Biochemist: Which surface of the target does the binder cover?

Structural biologist: The target is an NlpC/P60 domain-containing protein from Alphaproteobacteria. The binder, a 65-residue miniprotein, lays its third and fourth helices across a short helix, neighbouring strands and a loop. Every structure and outcome here is computed, and none is measured.

Biochemist: The target sequence is: MAGTCIAGRARAWIGTPYRHQASCRGAGTDCLGLLRGIWRELYGAEPQEIPAYTPDWSEPQGEELLWRAARRHLIEKPPAEMAPGDVLLFRMREGGVAKHLGIVGRAAPAPSFIHAYSGHGVLENALSAPWRRRIAACFAFPPVGG

The starting binder is: QRIGRVSEAELQRFLAEHPDAAIRYDFALALIRSGQRDKADEVLDSIFDDITEDQLIRVSRVIEQ

Computed backbone of the complex, before any changes:
Amino acid sequence: MAGTCIAGRARAWIGTPYRHQASCRGAGTDCLGLLRGIWRELYGAEPQEIPAYTPDWSEPQGEELLWRAARRHLIEKPPAEMAPGDVLLFRMREGGVAKHLGIVGRAAPAPSFIHAYSGHGVLENALSAPWRRRIAACFAFPPVGG
Amino acid sequence: QRIGRVSEAELQRFLAEHPDAAIRYDFALALIRSGQRDKADEVLDSIFDDITEDQLIRVSRVIEQ
């Protein structure tokens, strides 16, 4: 139930243009900005120490800075247990740093995810086998207090 | 534009004859459009590090059609 609500919130961002380091539904966002926006909608505020970032902020010497940040704020789970509303972290190249994010829309048998990408804005795509092969980690949002 | 059924032998011959990632990517899209998803996935795996994120998004869009 909470996960389908989160997926619905992510779908409300579809059509938001891509803007690096932005997090404003309808006006502009990047992939982390989408996650930050959903966080604000769920909990009312986001962690105050979100550093400014570039497309390569997590790349120095293979460090998994985004993965570590996700572990601090979200609940890691096996990717096979993904459910609507979960956060997916993708490694786009073999040996690269995992730095692309999406939100699960539909779970199996026809999985999908919502994400933001330059030139496309926020969209929902089929989580095709090539995308599934690139999943590095899966996380659930913590239960909403209250 | 849909292509006819491709056998596994024909697929392996195609890959042997066409090492170029751009040609393989276009073939994978044709396989998807014709409903031959498992063979398309094999072709896309062969270009895992060469395929761009734009191309992956387009693959997903073709699947959705």

Each mutant is compared with the baseline, the best design so far. What does Leu44 to Asp with Asp54 to Asn do?

Structural biologist: It is predicted to weaken binding greatly, and no reliable pose emerges. In the baseline, Leu44 rests against the target's Pro130, and Asp54 hydrogen-bonds to the target's His120. A carboxylate probably suits the proline ring poorly, though either edit could be responsible.

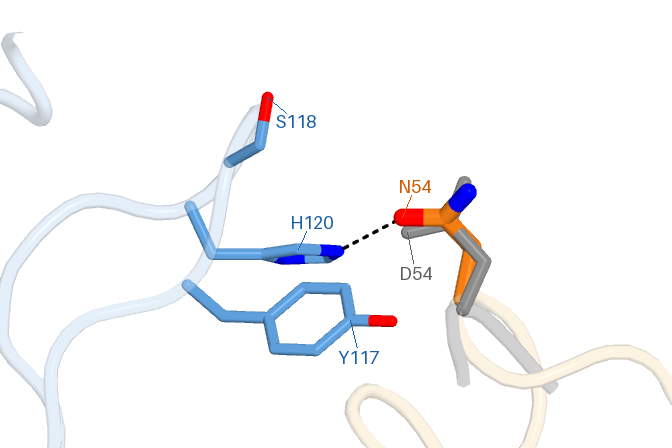
Asp54 to Asn near target Tyr117, Ser118 and His120, with the old side chain gray, the new one orange and target residues blue. Each close-up shows one of several predicted models, with close polar atoms joined by dashes; only those that persist from model to model count as bonds in the text.

Biochemist: What about Asp41 to Leu with Leu56 to Arg?

Structural biologist: The modelled interface deteriorates. Leu56 nestles among the target's Pro130, Trp131 and Arg134, whereas Arg56 reaches toward its Met92 and Tyr117. Position 41 moves from the target's Ala129 to Pro130, and Leu44 loses that proline as the binder shifts. I infer that the leucine's largely nonpolar niche accommodates a charge badly.

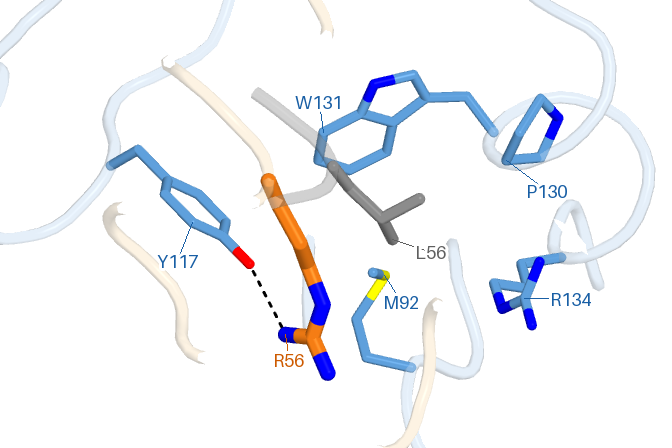
Leu56 to Arg, with target Met92, Tyr117, Pro130, Trp131 and Arg134.

Biochemist: And Asp41 to Asn with Asp49 to Asn?

Structural biologist: This mutant is expected to enhance affinity, and it becomes the baseline. Asn41 keeps the contact with target Ala129. Asp49 hydrogen-bonds to the backbone of target Glu94 but sits near its like charge. Asn49 keeps that bond, adds one to the glutamate's side chain, and bonds through its backbone to target Arg93. Relief of repulsion is plausible, though the edits come together.

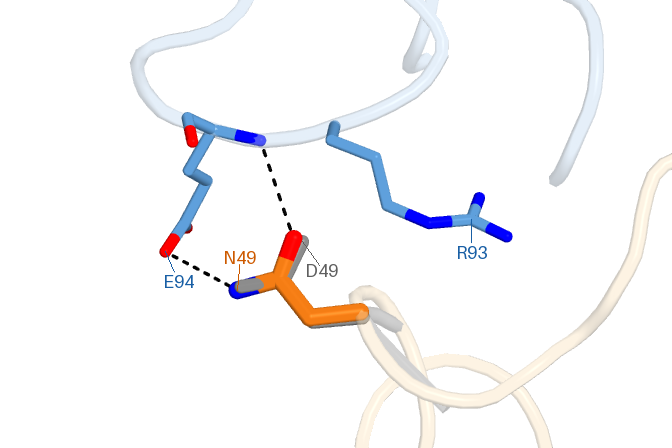
Asp49 to Asn beside target Arg93 and Glu94.

Biochemist: How do Phe48 to Pro, Val59 to Ile and Glu64 to Asn fare?

Structural biologist: The modelled interaction gets much weaker. Phe48 lies against the target's Glu94, Arg133 and Arg134, while Pro48 only grazes Arg133. Ile59 loses valine's faint contact with target Ser128, and Asn64 leaves target Asn125 and Ala126 for Leu123. The pose shifts, breaking the salt bridge from Asp45 to target Arg133. Proline removes the aromatic ring and may also distort the third helix.

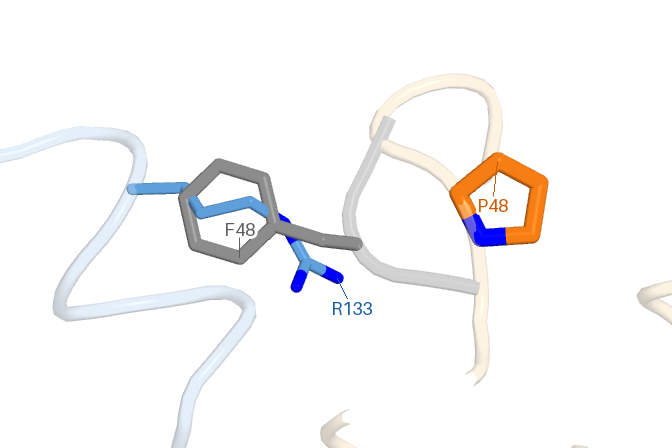
Phe48 to Pro near target Arg133, with the old binder laid onto the new pose.

Biochemist: Suppose we combine Ile51 to Gln, Glu53 to Asp and Glu64 to Leu.

Structural biologist: That is expected to reduce affinity sharply, leaving no dependable pose. In the baseline, the backbone of loop residue Ile51 bonds to target Arg93, Glu53 leans on target Met92 and Tyr117, and Glu64 bonds to the backbone of target Ala126. Leucine's side chain cannot make that last bond, but I cannot apportion the loss.

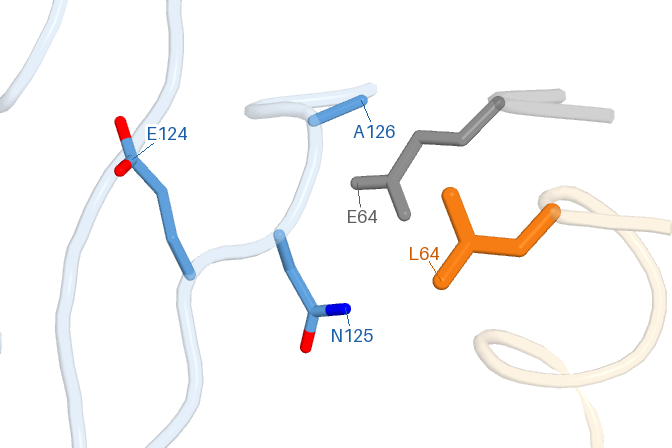
Glu64 to Leu near target Glu124, Asn125 and Ala126, with the mutant laid onto the earlier pose.

Biochemist: What happens with Phe48 to Ile and Glu64 to His?

Structural biologist: The modelled interface deteriorates badly. Ile48 touches the target's Pro130 and Arg133 but no longer lies against Glu94 or Arg134, and Asn49 loses its bonds to the target loop. His64 stays by target Asn125 and Ala126 and adds Glu124 and Arg106. Gains along the fourth helix apparently cannot offset the loosened grip on the loop.

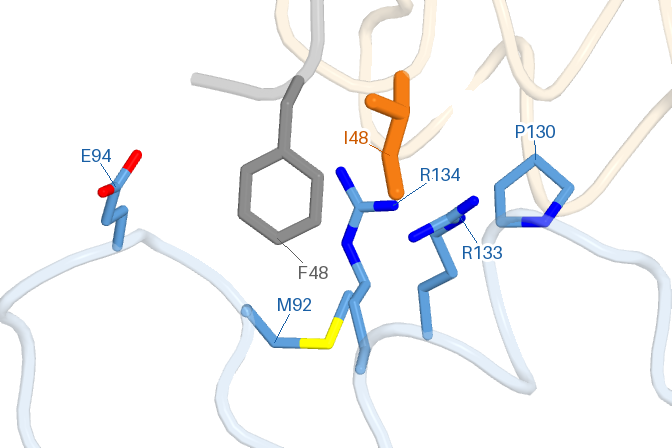
Phe48 to Ile, with target Met92, Glu94, Pro130, Arg133 and Arg134.

Biochemist: And Thr52 to Ile with Glu53 to Ser?

Structural biologist: The mutant is predicted to bind more weakly. Thr52, in the binder's loop, brushes target Arg93, and Ile52 finds no lasting partner. Ser53 keeps target Tyr117 but loses Met92, perhaps because it offers too little nonpolar surface. Leu44 and Leu56 also slip off target Pro130.

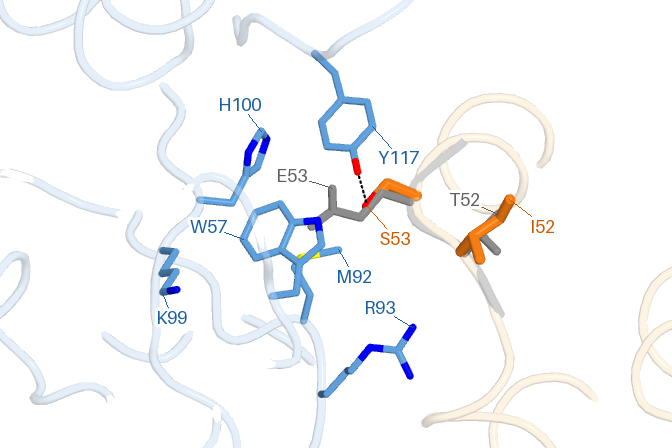
Glu53 to Ser and Thr52 to Ile, with target Trp57, Met92, Arg93, Lys99, His100 and Tyr117.

Biochemist: What about Phe48 to Tyr with Glu64 to Asp?

Structural biologist: The pair is predicted to weaken binding. Tyr48 preserves the phenylalanine's contacts. Asp64 still bonds to the backbone of target Ala126 but no longer lies against Asn125, so its shorter reach is the likelier cost.

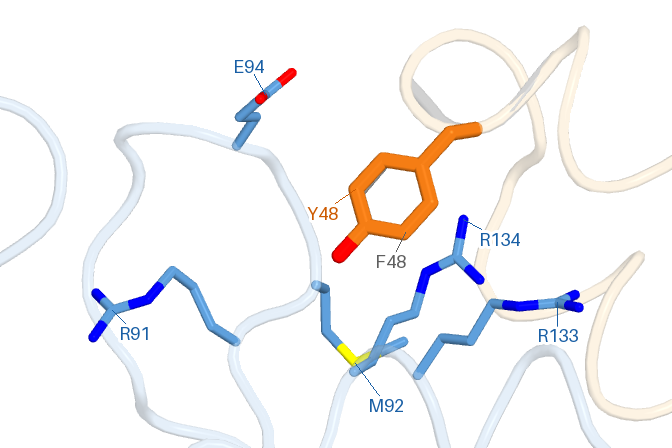
Phe48 to Tyr, with target Arg91, Met92, Glu94, Arg133 and Arg134.

Biochemist: And Phe48 to Glu with Asp54 to Leu?

Structural biologist: Expected affinity falls steeply, and the binder has no convincing placement. Glutamate might seem suited to the target's arginines, but it gives up the ring and would put a negative charge near target Glu94. Leu54, meanwhile, cannot replace the aspartate's hydrogen bond to target His120. Either could matter.

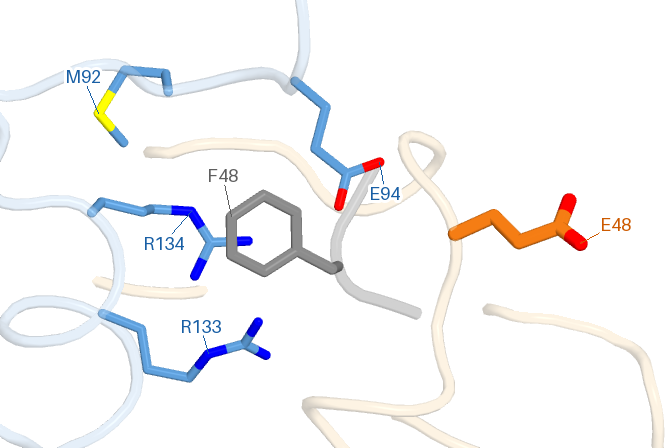
Phe48 to Glu near target Met92, Glu94, Arg133 and Arg134, with the mutant laid onto the earlier pose.

Biochemist: How does Phe48 to Ile do alongside Glu53 to Arg?

Structural biologist: The modelled interaction gets weaker. Arg53 keeps target Met92 and Tyr117 and adds a hydrogen bond to His100. Ile48 retains the backbone bond to target Arg134 but none of the ring's packing. Both isoleucine mutants lose ground, which suggests that hydrophobicity alone cannot replace a flat aromatic face.

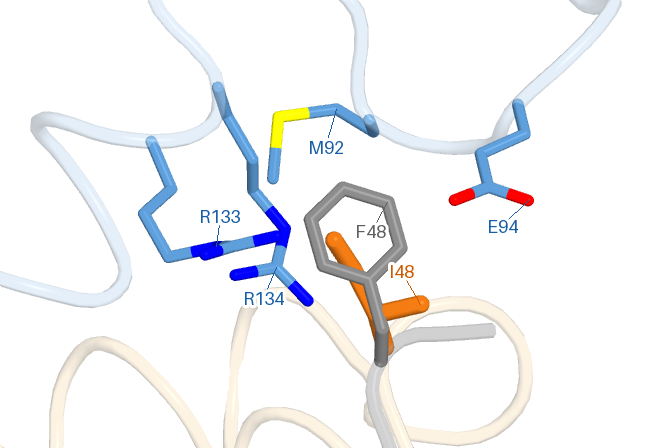
Phe48 to Ile, with target Met92, Glu94, Arg133 and Arg134.

Biochemist: What do Asn49 to Ala and Glu64 to Gln give?

Structural biologist: Predicted binding is essentially unchanged, so the baseline stays. Ala49 gives up the asparagine's contacts with target Arg93 and Glu94. Gln64 keeps the bond to target Ala126 and adds bonds to Asn125 and the Glu124 backbone. These may cancel out, or removing the charge at 49 may have mattered more than the asparagine's bonds.

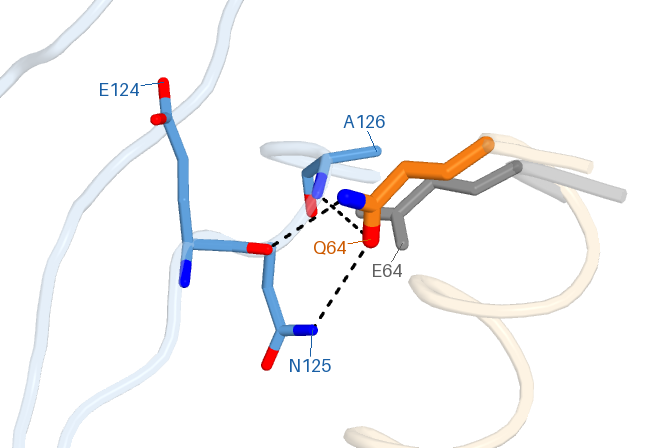
Glu64 to Gln beside target Glu124, Asn125 and Ala126.

Biochemist: And Phe48 to Tyr with Ile63 to Val?

Structural biologist: The modelled interface improves, and both edits enter the baseline. Tyr48 occupies the same site against target Glu94, Arg133 and Arg134, while Val63, like the isoleucine, only skims target Ala126 and Ser128. Asn49 even loses its bond to target Arg93, so the contacts don't explain the gain. It does strengthen the suspicion that Asp64 caused the earlier tyrosine mutant's decline.

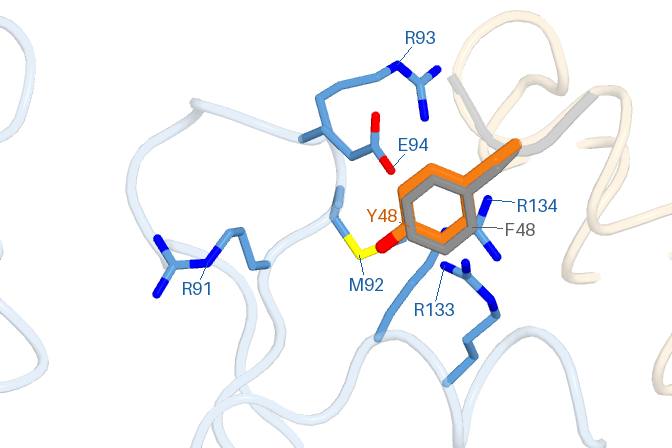
Phe48 to Tyr, with target Arg91, Met92, Arg93, Glu94, Arg133 and Arg134.

Biochemist: What about Glu53 to Asn with Leu56 to Ser?

Structural biologist: This one is predicted to bind far more weakly, with no trustworthy pose. Baseline Glu53 now forms a salt bridge with target Arg93, which asparagine cannot. Serine is small and polar, and would probably leave the leucine's niche by target Pro130 and Trp131 unfilled.

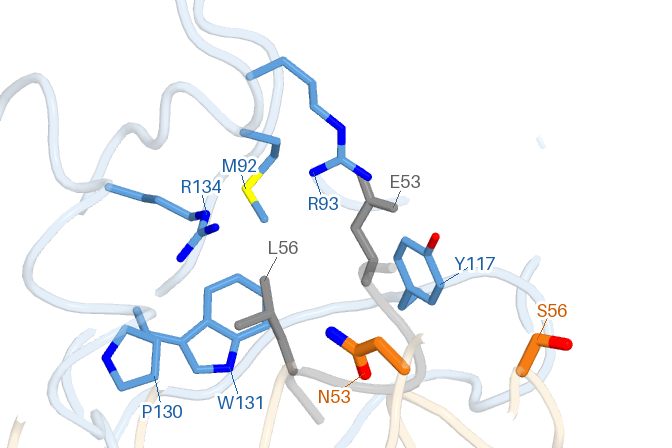
Leu56 to Ser and Glu53 to Asn near target Met92, Arg93, Tyr117, Pro130, Trp131 and Arg134, with the mutant laid onto the earlier pose.

Biochemist: And Ile51 to His with Val63 to Ala?

Structural biologist: They are expected to reduce affinity drastically, and no pose is credible. Ile51 has only glancing contact with target Arg93 and Arg134, as does Val63 with target Ala126 and Ser128. That hardly explains the loss, so these side chains may support the binder's own fold.

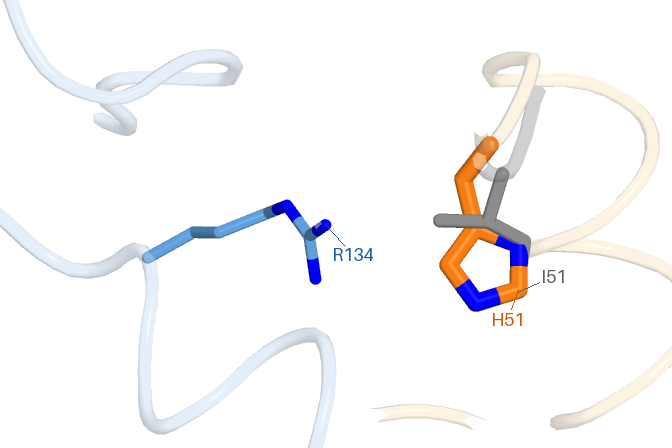
Ile51 to His near target Arg134.

Biochemist: What if we take Ile51 to Asp, Ile57 to Tyr and Val59 to Asp?

Structural biologist: Again the modelled interaction gets far weaker, without a reliable pose. Ile57 fits against the target's His115, Tyr117 and His120, where tyrosine may be too bulky. Val59 lightly touches target Ser128 and Pro130, and both aspartates put charge in place of hydrocarbon. Every mutant replacing Ile51 has lost its pose, though always with other edits.

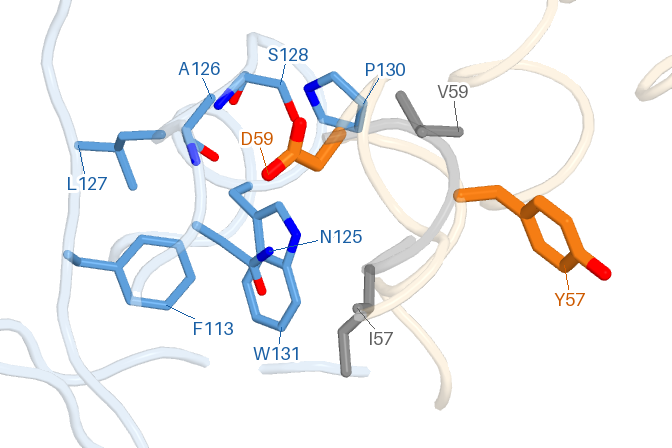
Ile57 to Tyr and Val59 to Asp near target Phe113, Asn125, Ala126, Leu127, Ser128, Pro130 and Trp131, with the mutant laid onto the earlier pose.

Biochemist: How about Tyr48 to His with Glu64 to Gln?

Structural biologist: That is predicted to weaken binding. His48 keeps the tyrosine's partners and adds a hydrogen bond to target Arg133. However, Asn49 loses its bond to the side chain of target Glu94, and Gln64 here makes no bond to target Ala126. The smaller, more polar ring may fit less well, but its effect isn't isolated.

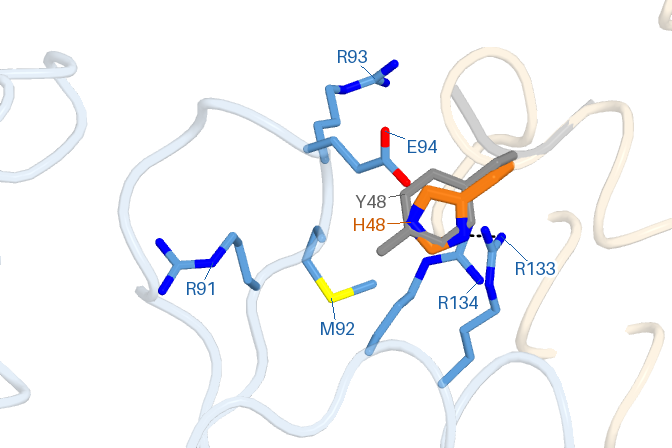
Tyr48 to His, with target Arg91, Met92, Arg93, Glu94, Arg133 and Arg134.

Biochemist: And Glu42 to Arg, Glu53 to Pro and Arg61 to Glu?

Structural biologist: Together they are predicted to strengthen binding, and all are kept. Position 42 has no stable target contact either way. Pro53 holds onto target Met92 and Tyr117 without the salt bridge to Arg93, and Glu61 trades a bond to target His120 for a faint touch on Asn125. The contacts don't account for the gain, although proline may stabilize the start of the fourth helix.

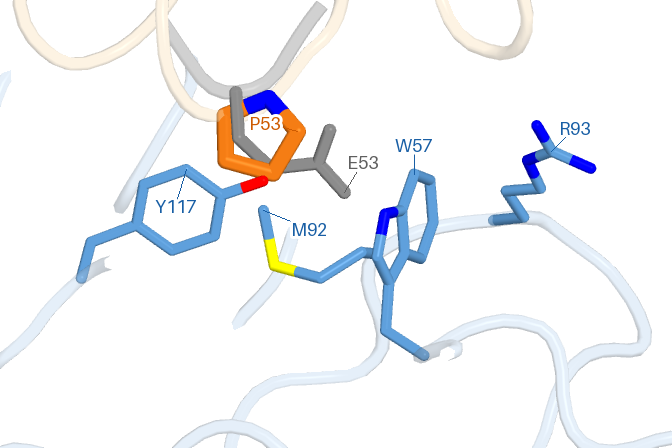
Glu53 to Pro, with target Trp57, Met92, Arg93 and Tyr117.

Biochemist: Which design is best overall?

Structural biologist: That last mutant, carrying Asn41, Arg42, Tyr48, Asn49, Pro53, Glu61 and Val63. Its interface is confidently modelled, and it is predicted to bind far more tightly than the starting design.

Its sequence is: QRIGRVSEAELQRFLAEHPDAAIRYDFALALIRSGQRDKANRVLDSIYNDITPDQLIRVSEVVEQ

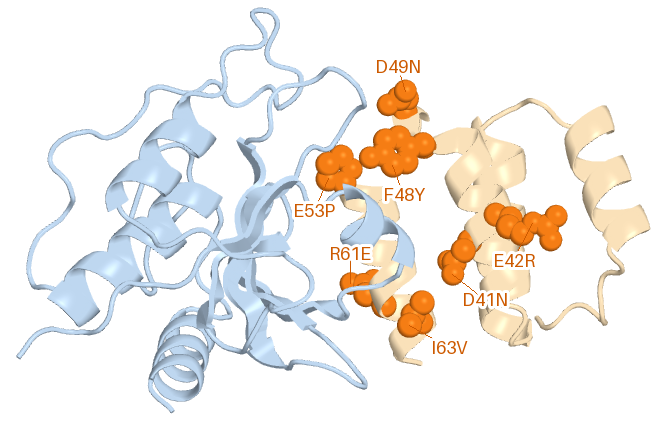
The final complex, with the target pale blue, the binder pale orange and side chains that differ from the start as orange spheres.

Biochemist: So what does this target want from a binder?

Structural biologist: On the third helix, the predictions favor tyrosine or phenylalanine at 48, against target Glu94, Arg133 and Arg134, and a neutral residue at 49. Leu44 covers target Pro130, and Asp45 pairs with target Arg133.

On the fourth helix, they favor nonpolar packing: Pro53 against target Met92 and Tyr117, Leu56 by target Pro130 and Trp131, and Ile57 against target His115, Tyr117 and His120. Polar groups complete the fit, with Asp54 bonding to target His120, and Ser60 and a long side chain such as Glu64 bonding to the backbone of target Ala126.

The predictions argue against losing the aromatic ring at 48, placing negative charge beside target Glu94, and putting polar side chains at 44, 51 or 56. Each of those warnings is an inference, because every mutant combines edits.